# A nanobody against a DUF985 domain-containing protein

The surface this nanobody covers, on a DUF985 domain-containing protein, combines a proline-rich stretch near the start of the chain with aromatic and charged side chains near its end.

Target sequence: MEVCVHQRASTLIEKLNLKPHPEGGHFAEVYRSSSTVQPYDDRSERSAVTTIYFLLLAGELSRWHQVCSDELWHHYEGSPLELQLIDPQTWERKCLLLGPEGSGGEAVRVVPGGCWQAARTTGEYTLVGCTVAPGFEYGDYKLFFEDSDEVEEIRRRFPELTGFL

Starting nanobody: QVQLQESGGGLVQAGGSLRLSCTYSGQTSDIYLMGWFRQAPGKERETVATIDWDDDDAQYADAVKGRFTISRDNAKDTVYLEMNSLKPEDTAVYYCASFFTKESGGTKINWGQGTQVTVSS

This is the structural model for those sequences.
């Protein structure tokens, strides 16, 4: 079992040229539109859309982070993915399952811009697409580290989520 | 456990250059990524640049692309950040970090103590 997952993960990493990310897991940018848009907020121009492959293995986390734009998660392969969302304006929390038909989850999930998000696979691995529109730039991205105020808020408000820290 | 020591920070005028160094020692066997991060007063810590441990492939925040270069010298156990064309908004404490795969899964991050970079106009 573990050997087969290692082979599939290694194949995906090599075939898709995936690289490690500080958020966790492995990723590769698939597309960055050459067309630009002006976001309706205070940001300067952005690519119209960006999308990546993102691979999470058992035990890995997509660490808590925030993106200014909407982010769509698409399930491609492997076990369903557990996606945790927190709205920092209302403190509403959702646990969404991303997975194929019959898994109890949905194949596409949306994280609205500004929400805090984290994820983990429910099995040995999950390969997803992550699409951001207006397109991703690091200036729009905030990764929450262990000593951040955001992680402290999560610990205080949602002690059941310490497994995502 | 890996030990990280940053150096090279200081006061520089806008348009100037600095080179930060991060010397690493101790157990490096499970490192997969290293990087430079920064935290300006009243702001969140943000990614500046990362370097893939296996092939030295680099990634950069948009704000520093073309101005900063991350590199690694294995003979000296050091990761560098060459900072050129510095701007006042680059003023921050700069941290070196190493990223490990935990035995239980997930990522462990070891941080250095940080080095202050101040860019005056």
């Amino acid at each position: 079992m573990e050997v087969c997952v290692h082979q599939r993960a290694s194949t995906l990493i090599e075939k898709l040229n995936l690289k490690p990310h500080p958020e966790g897991g492995h990723f590769a940018e698939v597309y960055r539109s050459s067309s630009t848009v002006q976001p309706y907020d205070d940001r300067s121009e952005r690519s119209a859309v960006t999308t990546i492959y993102f691979l999470l293995l058992a035990g890995e986390l997509s660490r808590w982070h925030q993106v200014c734009s909407d982010e769509l998660w698409h399930h491609y392969e492997g076990s369903p993915l557990e996606l945790q969302l927190i709205d920092p304006q209302t403190w509403e929390r959702k646990c969404l399952l991303l997975g194929p038909e019959g898994s109890g989850g949905e194949a596409v999930r949306v994280v609205p811009g500004g929400c805090w998000q984290a994820a983990r696979t429910t099995g040995e691995y999950t390969l997803v697409g992550c699409t951001v529109a207006p397109g991703f730039e690091y200036g729009d991205y905030k990764l929450f580290f262990e000593d951040s105020d955001e992680v402290e808020e999560i610990r205080r408000r949602f002690p059941e989520l310490t497994g995502f820290l | 456990q890996v030990q990280l020591q940053e150096s090279g920070g200081g006061l520089v005028q806008a348009g100037g250059s600095l080179r930060l160094s991060c010397t690493y020692s101790g157990q490096t066997s499970d490192i997969y990524l290293m990087g430079w991060f920064r935290q300006a007063p009243g702001k969140e810590r943000e990614t500046v640049a990362t370097i893939d441990w296996d092939d030295d492939d680099a990634q950069y925040a948009d704000a520093v692309k073309g101005r900063f270069t991350i590199s690694r010298d294995n003979a000296k156990d050091t990761v560098y950040l060459e900072m050129n064309s510095l701007k006042p908004e680059d003023t921050a404490v700069y941290y070196c970090a190493s990223f490990f795969t935990k035995e239980s899964g997930g990522t462990k991050i070891n941080w250095g103590q940080g080095t202050q970079v101040t860019v005056s106009s």

Residues are numbered sequentially along each chain, without an antibody numbering scheme. All structures and binding outcomes here are computed, and none is measured.

At the start, the binder's CDR1 and CDR2 loops meet the target's Lys19, Pro20, His21 and Pro22. CDR3 reaches the target's Pro22, Gly59, Arg63 and Phe145, while the framework lies against its Tyr138, Lys142 and Phe145. Each round applies swaps to the running best, initially this design.

## 1. G106N

The binder's Gly106, in CDR3, forms a backbone-to-backbone hydrogen bond with the target's Gly59. On the matter of G106N, predicted binding is essentially unaffected. Asparagine only grazes Gly59, so the lost bond appears to matter little. The swap is not kept.

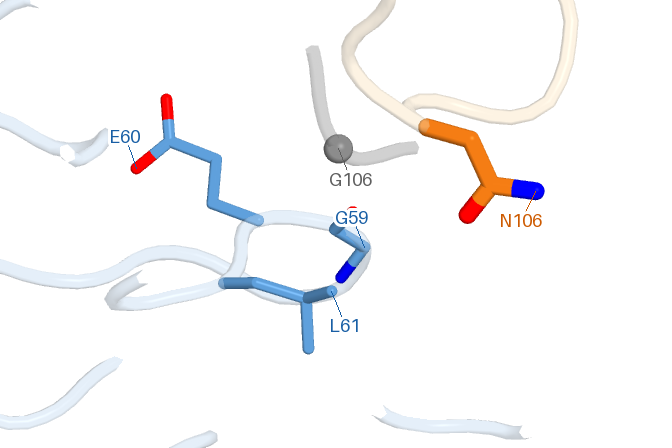
G106N near the target's Gly59, Glu60 and Leu61, with the old side chain gray, the new one orange and target residues blue. Here and below, any dashes link polar atoms that lie close in one sampled model; the text follows the consensus of the predictions, so the two can differ.

## 2. L33E and F99Y

The binder's Leu33, in CDR1, rests against the target's Pro20, His21 and Pro22, and Phe99 in CDR3 also meets Pro22. For L33E with F99Y, the predicted call is much worse. No reliable pose emerges, and both swaps are dropped. Burying a charge or a hydroxyl against proline rings could be costly, but neither effect is isolated.

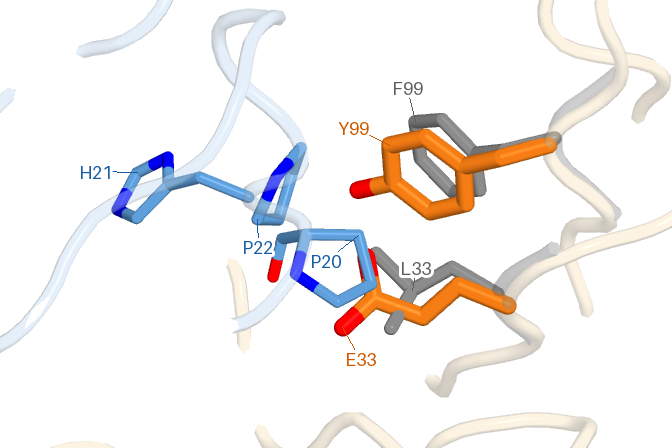
L33E and F99Y, laid onto the earlier design's pose, beside the target's Pro20, His21 and Pro22.

## 3. L33V

Here the binder's Leu33 alone changes, giving up its fit against the target's Pro20 to Pro22 stretch for a valine. In our computational screen, L33V is predicted to weaken binding sharply. The complex cannot be placed with confidence. Valine is nonpolar but shorter and branched nearer the backbone, which suggests that leucine's reach and shape matter. Leucine stays.

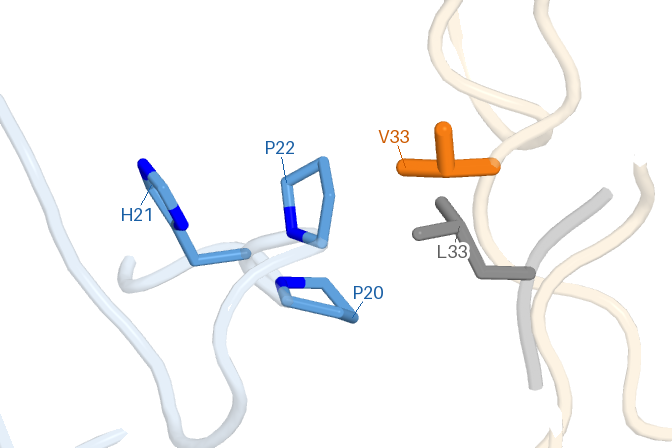
L33V beside the target's Pro20, His21 and Pro22.

## 4. T50I

The binder's Thr50, in CDR2, touches the target's Pro22. Under T50I, the interface is expected to become weaker. The pose is uncertain, so contacts offer no explanation, though the site may disfavor a larger, wholly nonpolar group. The swap is discarded.

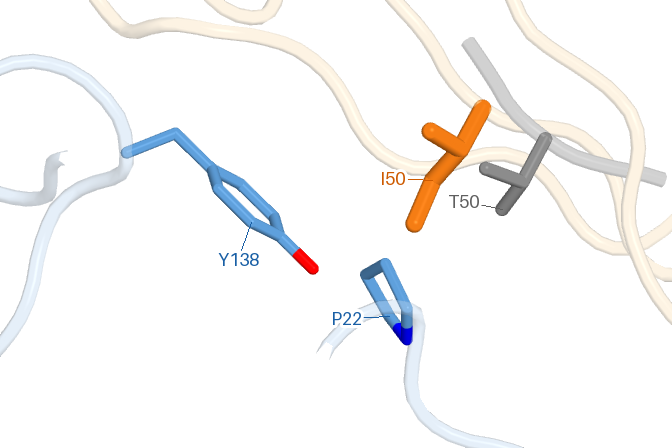
T50I with the target's Pro22 and Tyr138.

## 5. I109Y

The binder's Ile109, in CDR3, lies against the target's Arg63 and Phe145. Following I109Y, the target is predicted to be bound better than by the running best, and the swap is carried forward.

Tyrosine keeps the Phe145 contact and hydrogen-bonds to the backbone of the target's Glu146, a pairing of ring and polar anchor that plausibly explains the gain. The pose also shifts. The binder's Tyr32 bonds to the His21 backbone, its Glu44 forms a salt bridge with Lys142, and its Phe99 reaches Phe145, while its Gly106 and Thr107 lose their hydrogen bonds.

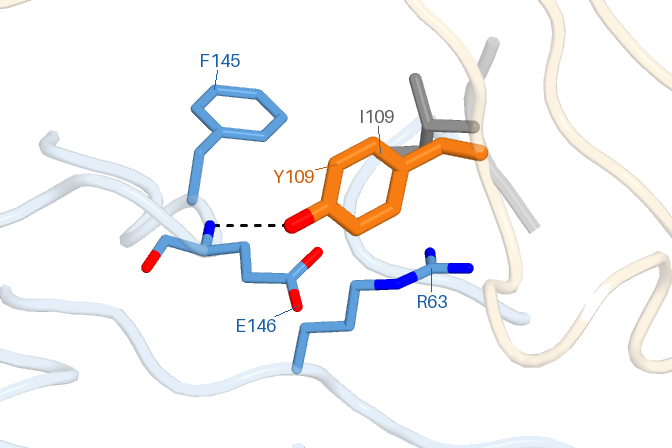
I109Y with the target's Arg63, Phe145 and Glu146.

## 6. D52M

The binder's Asp52, in CDR2, sits against the target's Pro20, next to Lys19. As for D52M, modelled binding suffers badly. No dependable pose is found, and aspartate is retained. Methionine might seem a natural partner for proline, but it is longer and removes a negative charge near the lysine, either of which may be responsible.

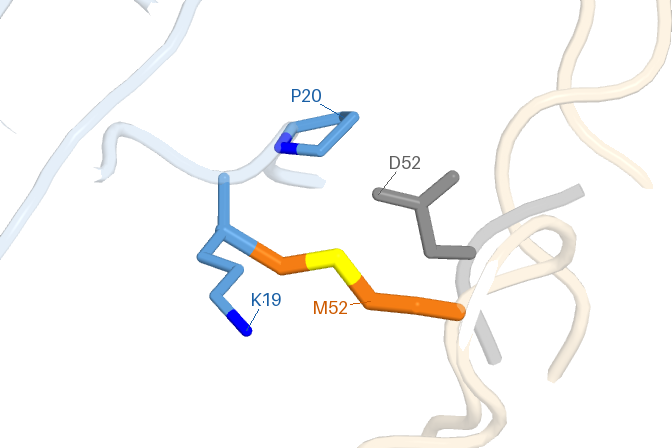
D52M near the target's Lys19 and Pro20.

## 7. Y32F

The binder's Tyr32, in CDR1, contacts the target's Pro20 and hydrogen-bonds to the His21 backbone. The computed call on Y32F is better, and this design becomes the running best.

In a shifted pose, phenylalanine spreads across Pro20, His21 and Pro22. The binder's Leu33 leaves Pro20 and His21, its Gln59 meets the target's Tyr138, and its Asp62 bonds to the target's Ser44. Aromatic faces stack well on proline, and shedding the hydroxyl probably frees the ring to settle there.

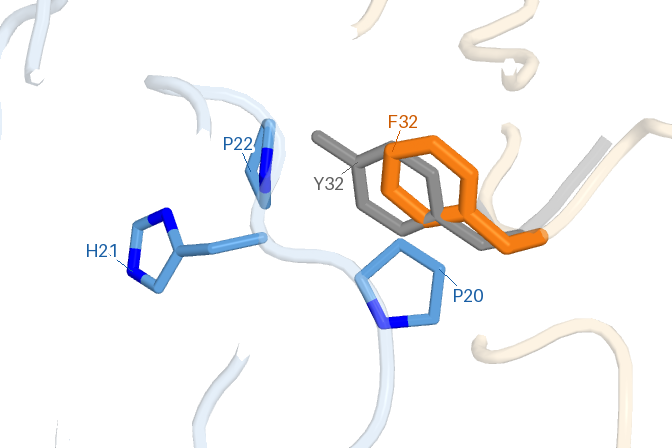
Y32F, with the old binder laid onto the new pose, at the target's Pro20, His21 and Pro22.

## 8. F32K

The binder's Phe32, now covering the target's Pro20, His21 and Pro22, is swapped for lysine. Our screen predicts that F32K greatly weakens binding. Lysine holds only Pro20, and as the pose moves, the binder's Leu33 returns to Pro20 and His21 while its Gln59 loses Tyr138. A flexible, charged chain seems a poor substitute for a flat ring. Phenylalanine remains.

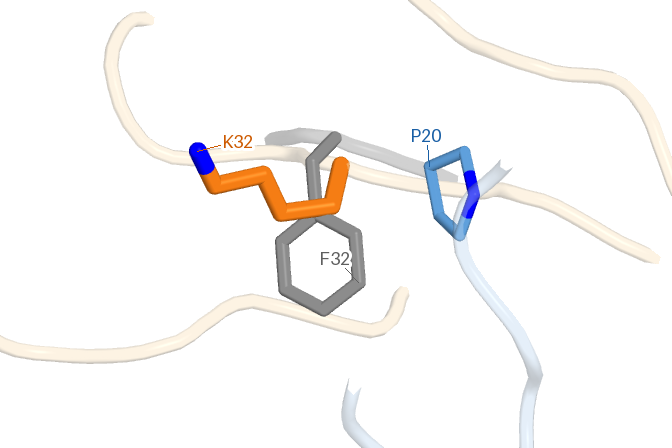
F32K, with the old binder laid onto the new pose, at the target's Pro20.

## 9. D55E and Y109W

The binder's Asp55, in CDR2, now just brushes the target's Lys19, while Tyr109 contacts Phe145 and bonds to the Glu146 backbone. With D55E and Y109W, the modelled interface becomes far weaker. No convincing pose results, and neither swap is kept. Tryptophan is bulkier and lacks tyrosine's hydroxyl, a possible cause, although the longer acid at position 55 cannot be excluded.

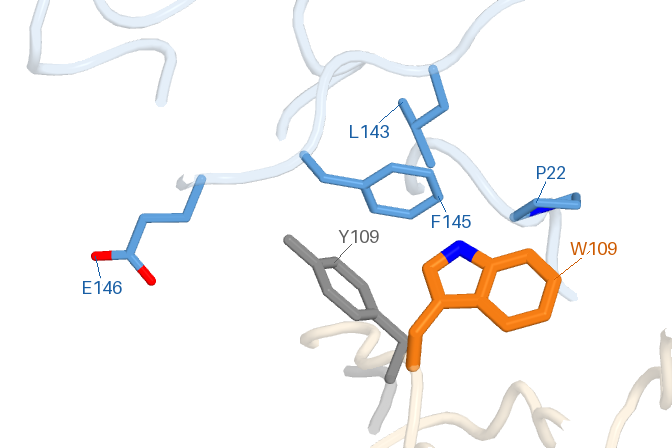
Y109W among the target's Pro22, Leu143, Phe145 and Glu146.

## 10. T50D and E103V

The binder's Thr50 now makes only glancing contact with the target's Tyr138, and Glu103 in CDR3 has no steady partner. Following T50D and E103V, predicted binding exceeds that of the running best, so both are carried forward.

Asp50 lies against Tyr138 and hydrogen-bonds to it. The binder's Thr47 joins that contact, while its Asp62 loses Ser44. Val103 has no steady partner either. A carboxylate is a good acceptor for a tyrosine hydroxyl, making Asp50 the likelier contributor, but the swaps are not tested separately.

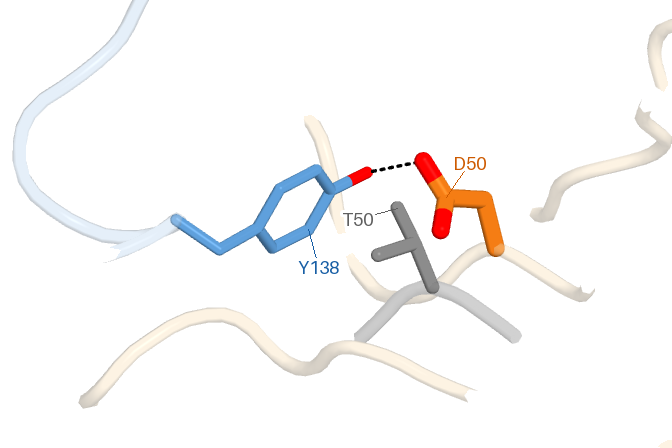
T50D at the target's Tyr138.

## 11. S104G

The binder's Ser104, in CDR3, skims the target's Gly59. In the case of S104G, computed binding is about the same. Glycine makes equally faint contact with the target's Ala58, suggesting that this part of the loop contributes little. Serine is retained.

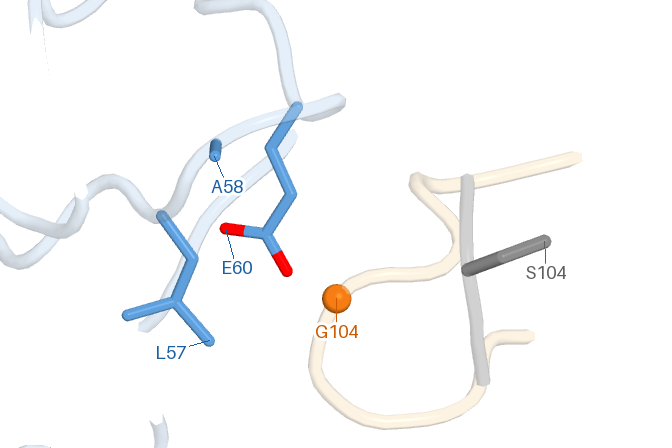
S104G, with the old binder laid onto the new pose, near the target's Leu57, Ala58 and Glu60.

## 12. Q59I

The binder's Gln59, in CDR2, leans on the target's Tyr138. For Q59I, the predicted call is far worse. Isoleucine meets the target's Phe27 instead, and the pose shifts. The binder's Phe32 loses His21 and Pro22, and its Asp62 approaches the like-charged Glu137 of the target. The new nonpolar contact apparently cannot repay these costs, and the swap is dropped.

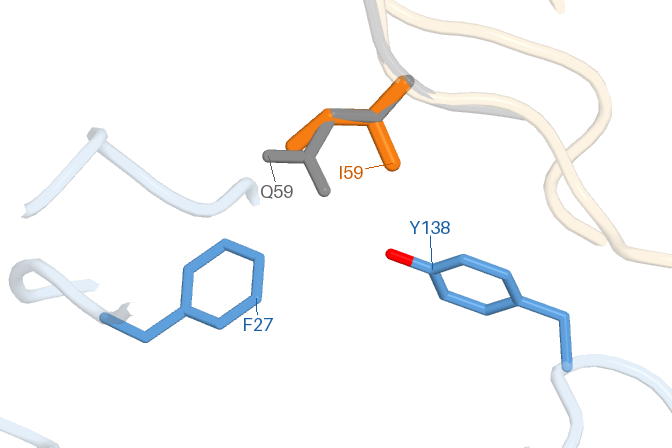
Q59I, with the old binder laid onto the new pose, near the target's Phe27 and Tyr138.

## 13. D52T

In the running best, the binder's Asp52 forms a salt bridge with the target's Lys19. The screen predicts much weaker binding for D52T. Threonine finds no lasting partner, the binder's Phe32 slips off His21 and Pro22, and its Asp50 loses its packing against Tyr138. Since methionine also fares poorly, the charge may help hold the binder in position. Aspartate stays.

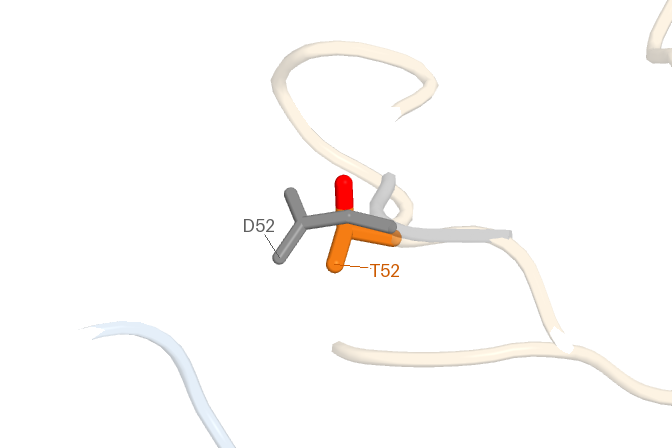
D52T, with the old binder laid onto the new pose and no target residue close enough to be drawn.

## 14. D50T and Y109I

These swaps restore starting residues. The binder's Asp50 bonds to the target's Tyr138, while its Tyr109 touches Arg63 and Phe145 and bonds to the Glu146 backbone. Under D50T and Y109I, the interface is expected to be much weaker, and both are rejected.

The pose shifts, with Thr50 returning to Pro22 and the binder's Phe32 losing His21 and Pro22. Ile109 still touches Arg63 and Phe145, but the hydrogen bonds at both swapped positions are gone. They may jointly anchor the pose, though their shares cannot be separated.

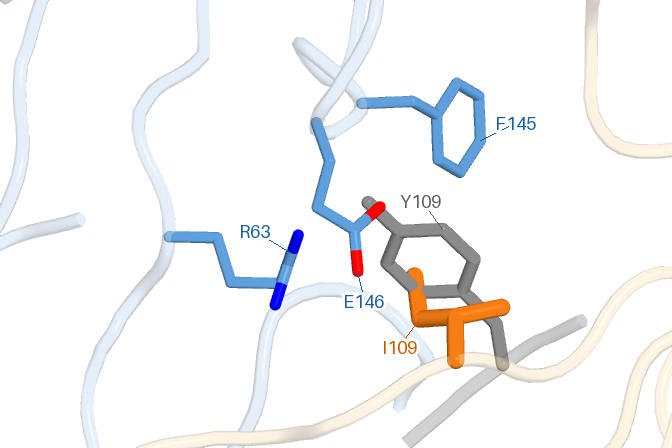
Y109I with the target's Arg63, Phe145 and Glu146.

## 15. T101Y

The binder's Thr101, in CDR3, contacts the target's Pro20. Following T101Y, the target is predicted to be bound better than by the running best, and the swap is kept.

Tyrosine retains Pro20, extends to the target's His26 and Glu60, and hydrogen-bonds to Glu60. The added packing and polar anchor probably outweigh a lost salt bridge between the binder's Lys65 and the target's Glu137.

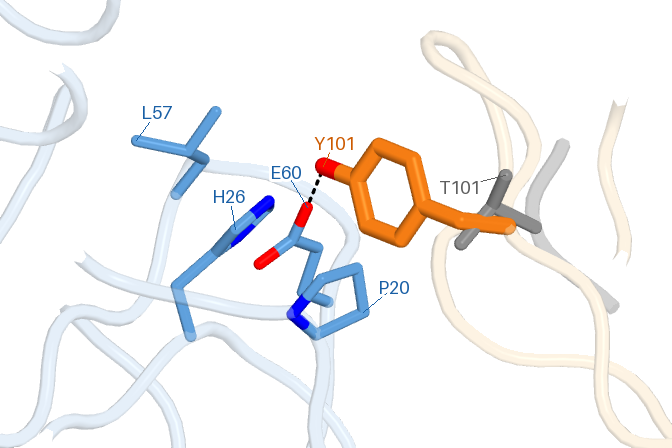
T101Y among the target's Pro20, His26, Leu57 and Glu60.

## What this target wants

The best design overall carries Y32F, T50D, T101Y, E103V and I109Y. It is predicted to bind far better than the start, with a confidently modelled interface.

Final nanobody: QVQLQESGGGLVQAGGSLRLSCTYSGQTSDIFLMGWFRQAPGKERETVADIDWDDDDAQYADAVKGRFTISRDNAKDTVYLEMNSLKPEDTAVYYCASFFYKVSGGTKYNWGQGTQVTVSS

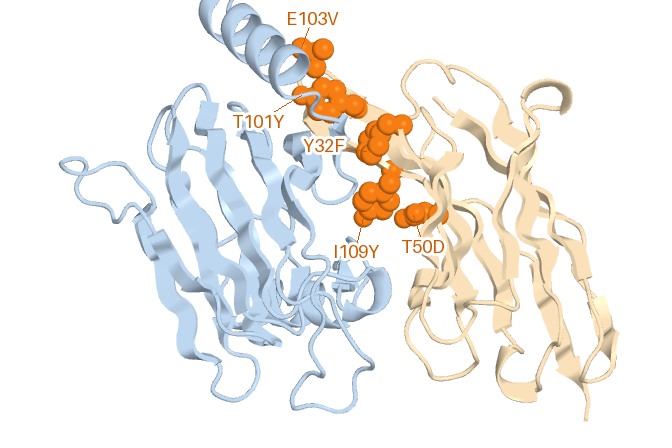
The whole final complex, with the target pale blue, the binder pale orange and side chains that differ from the start as orange spheres.

The predictions favor rings and well-fitted nonpolar groups over the target's Pro20 to Pro22 stretch: phenylalanine at binder position 32, leucine at 33, and tyrosine at 101, which also bonds to Glu60. Around the target's Phe145, they favor an aromatic cluster of the binder's Phe37, Phe99, Trp111 and Tyr109, the last also bonding to the Glu146 backbone.

Near the target's Tyr138, they favor polar side chains: glutamine at binder position 59 and, with less certainty, aspartate at 50. Aspartate is also preferred at 52, although its bridge to Lys19 is not a steady feature of the final model. There, the binder's Glu44 and Asp62 pair with the target's Lys142 and Arg46, though neither is varied.

The predictions argue against lysine at binder position 32, valine at 33, isoleucine at 50 or 59, and methionine or threonine at 52. Glutamate at 33 or 55, tyrosine at 99 and tryptophan at 109 are suspect only as members of paired swaps. Positions 104 and 106 appear indifferent to the changes tried.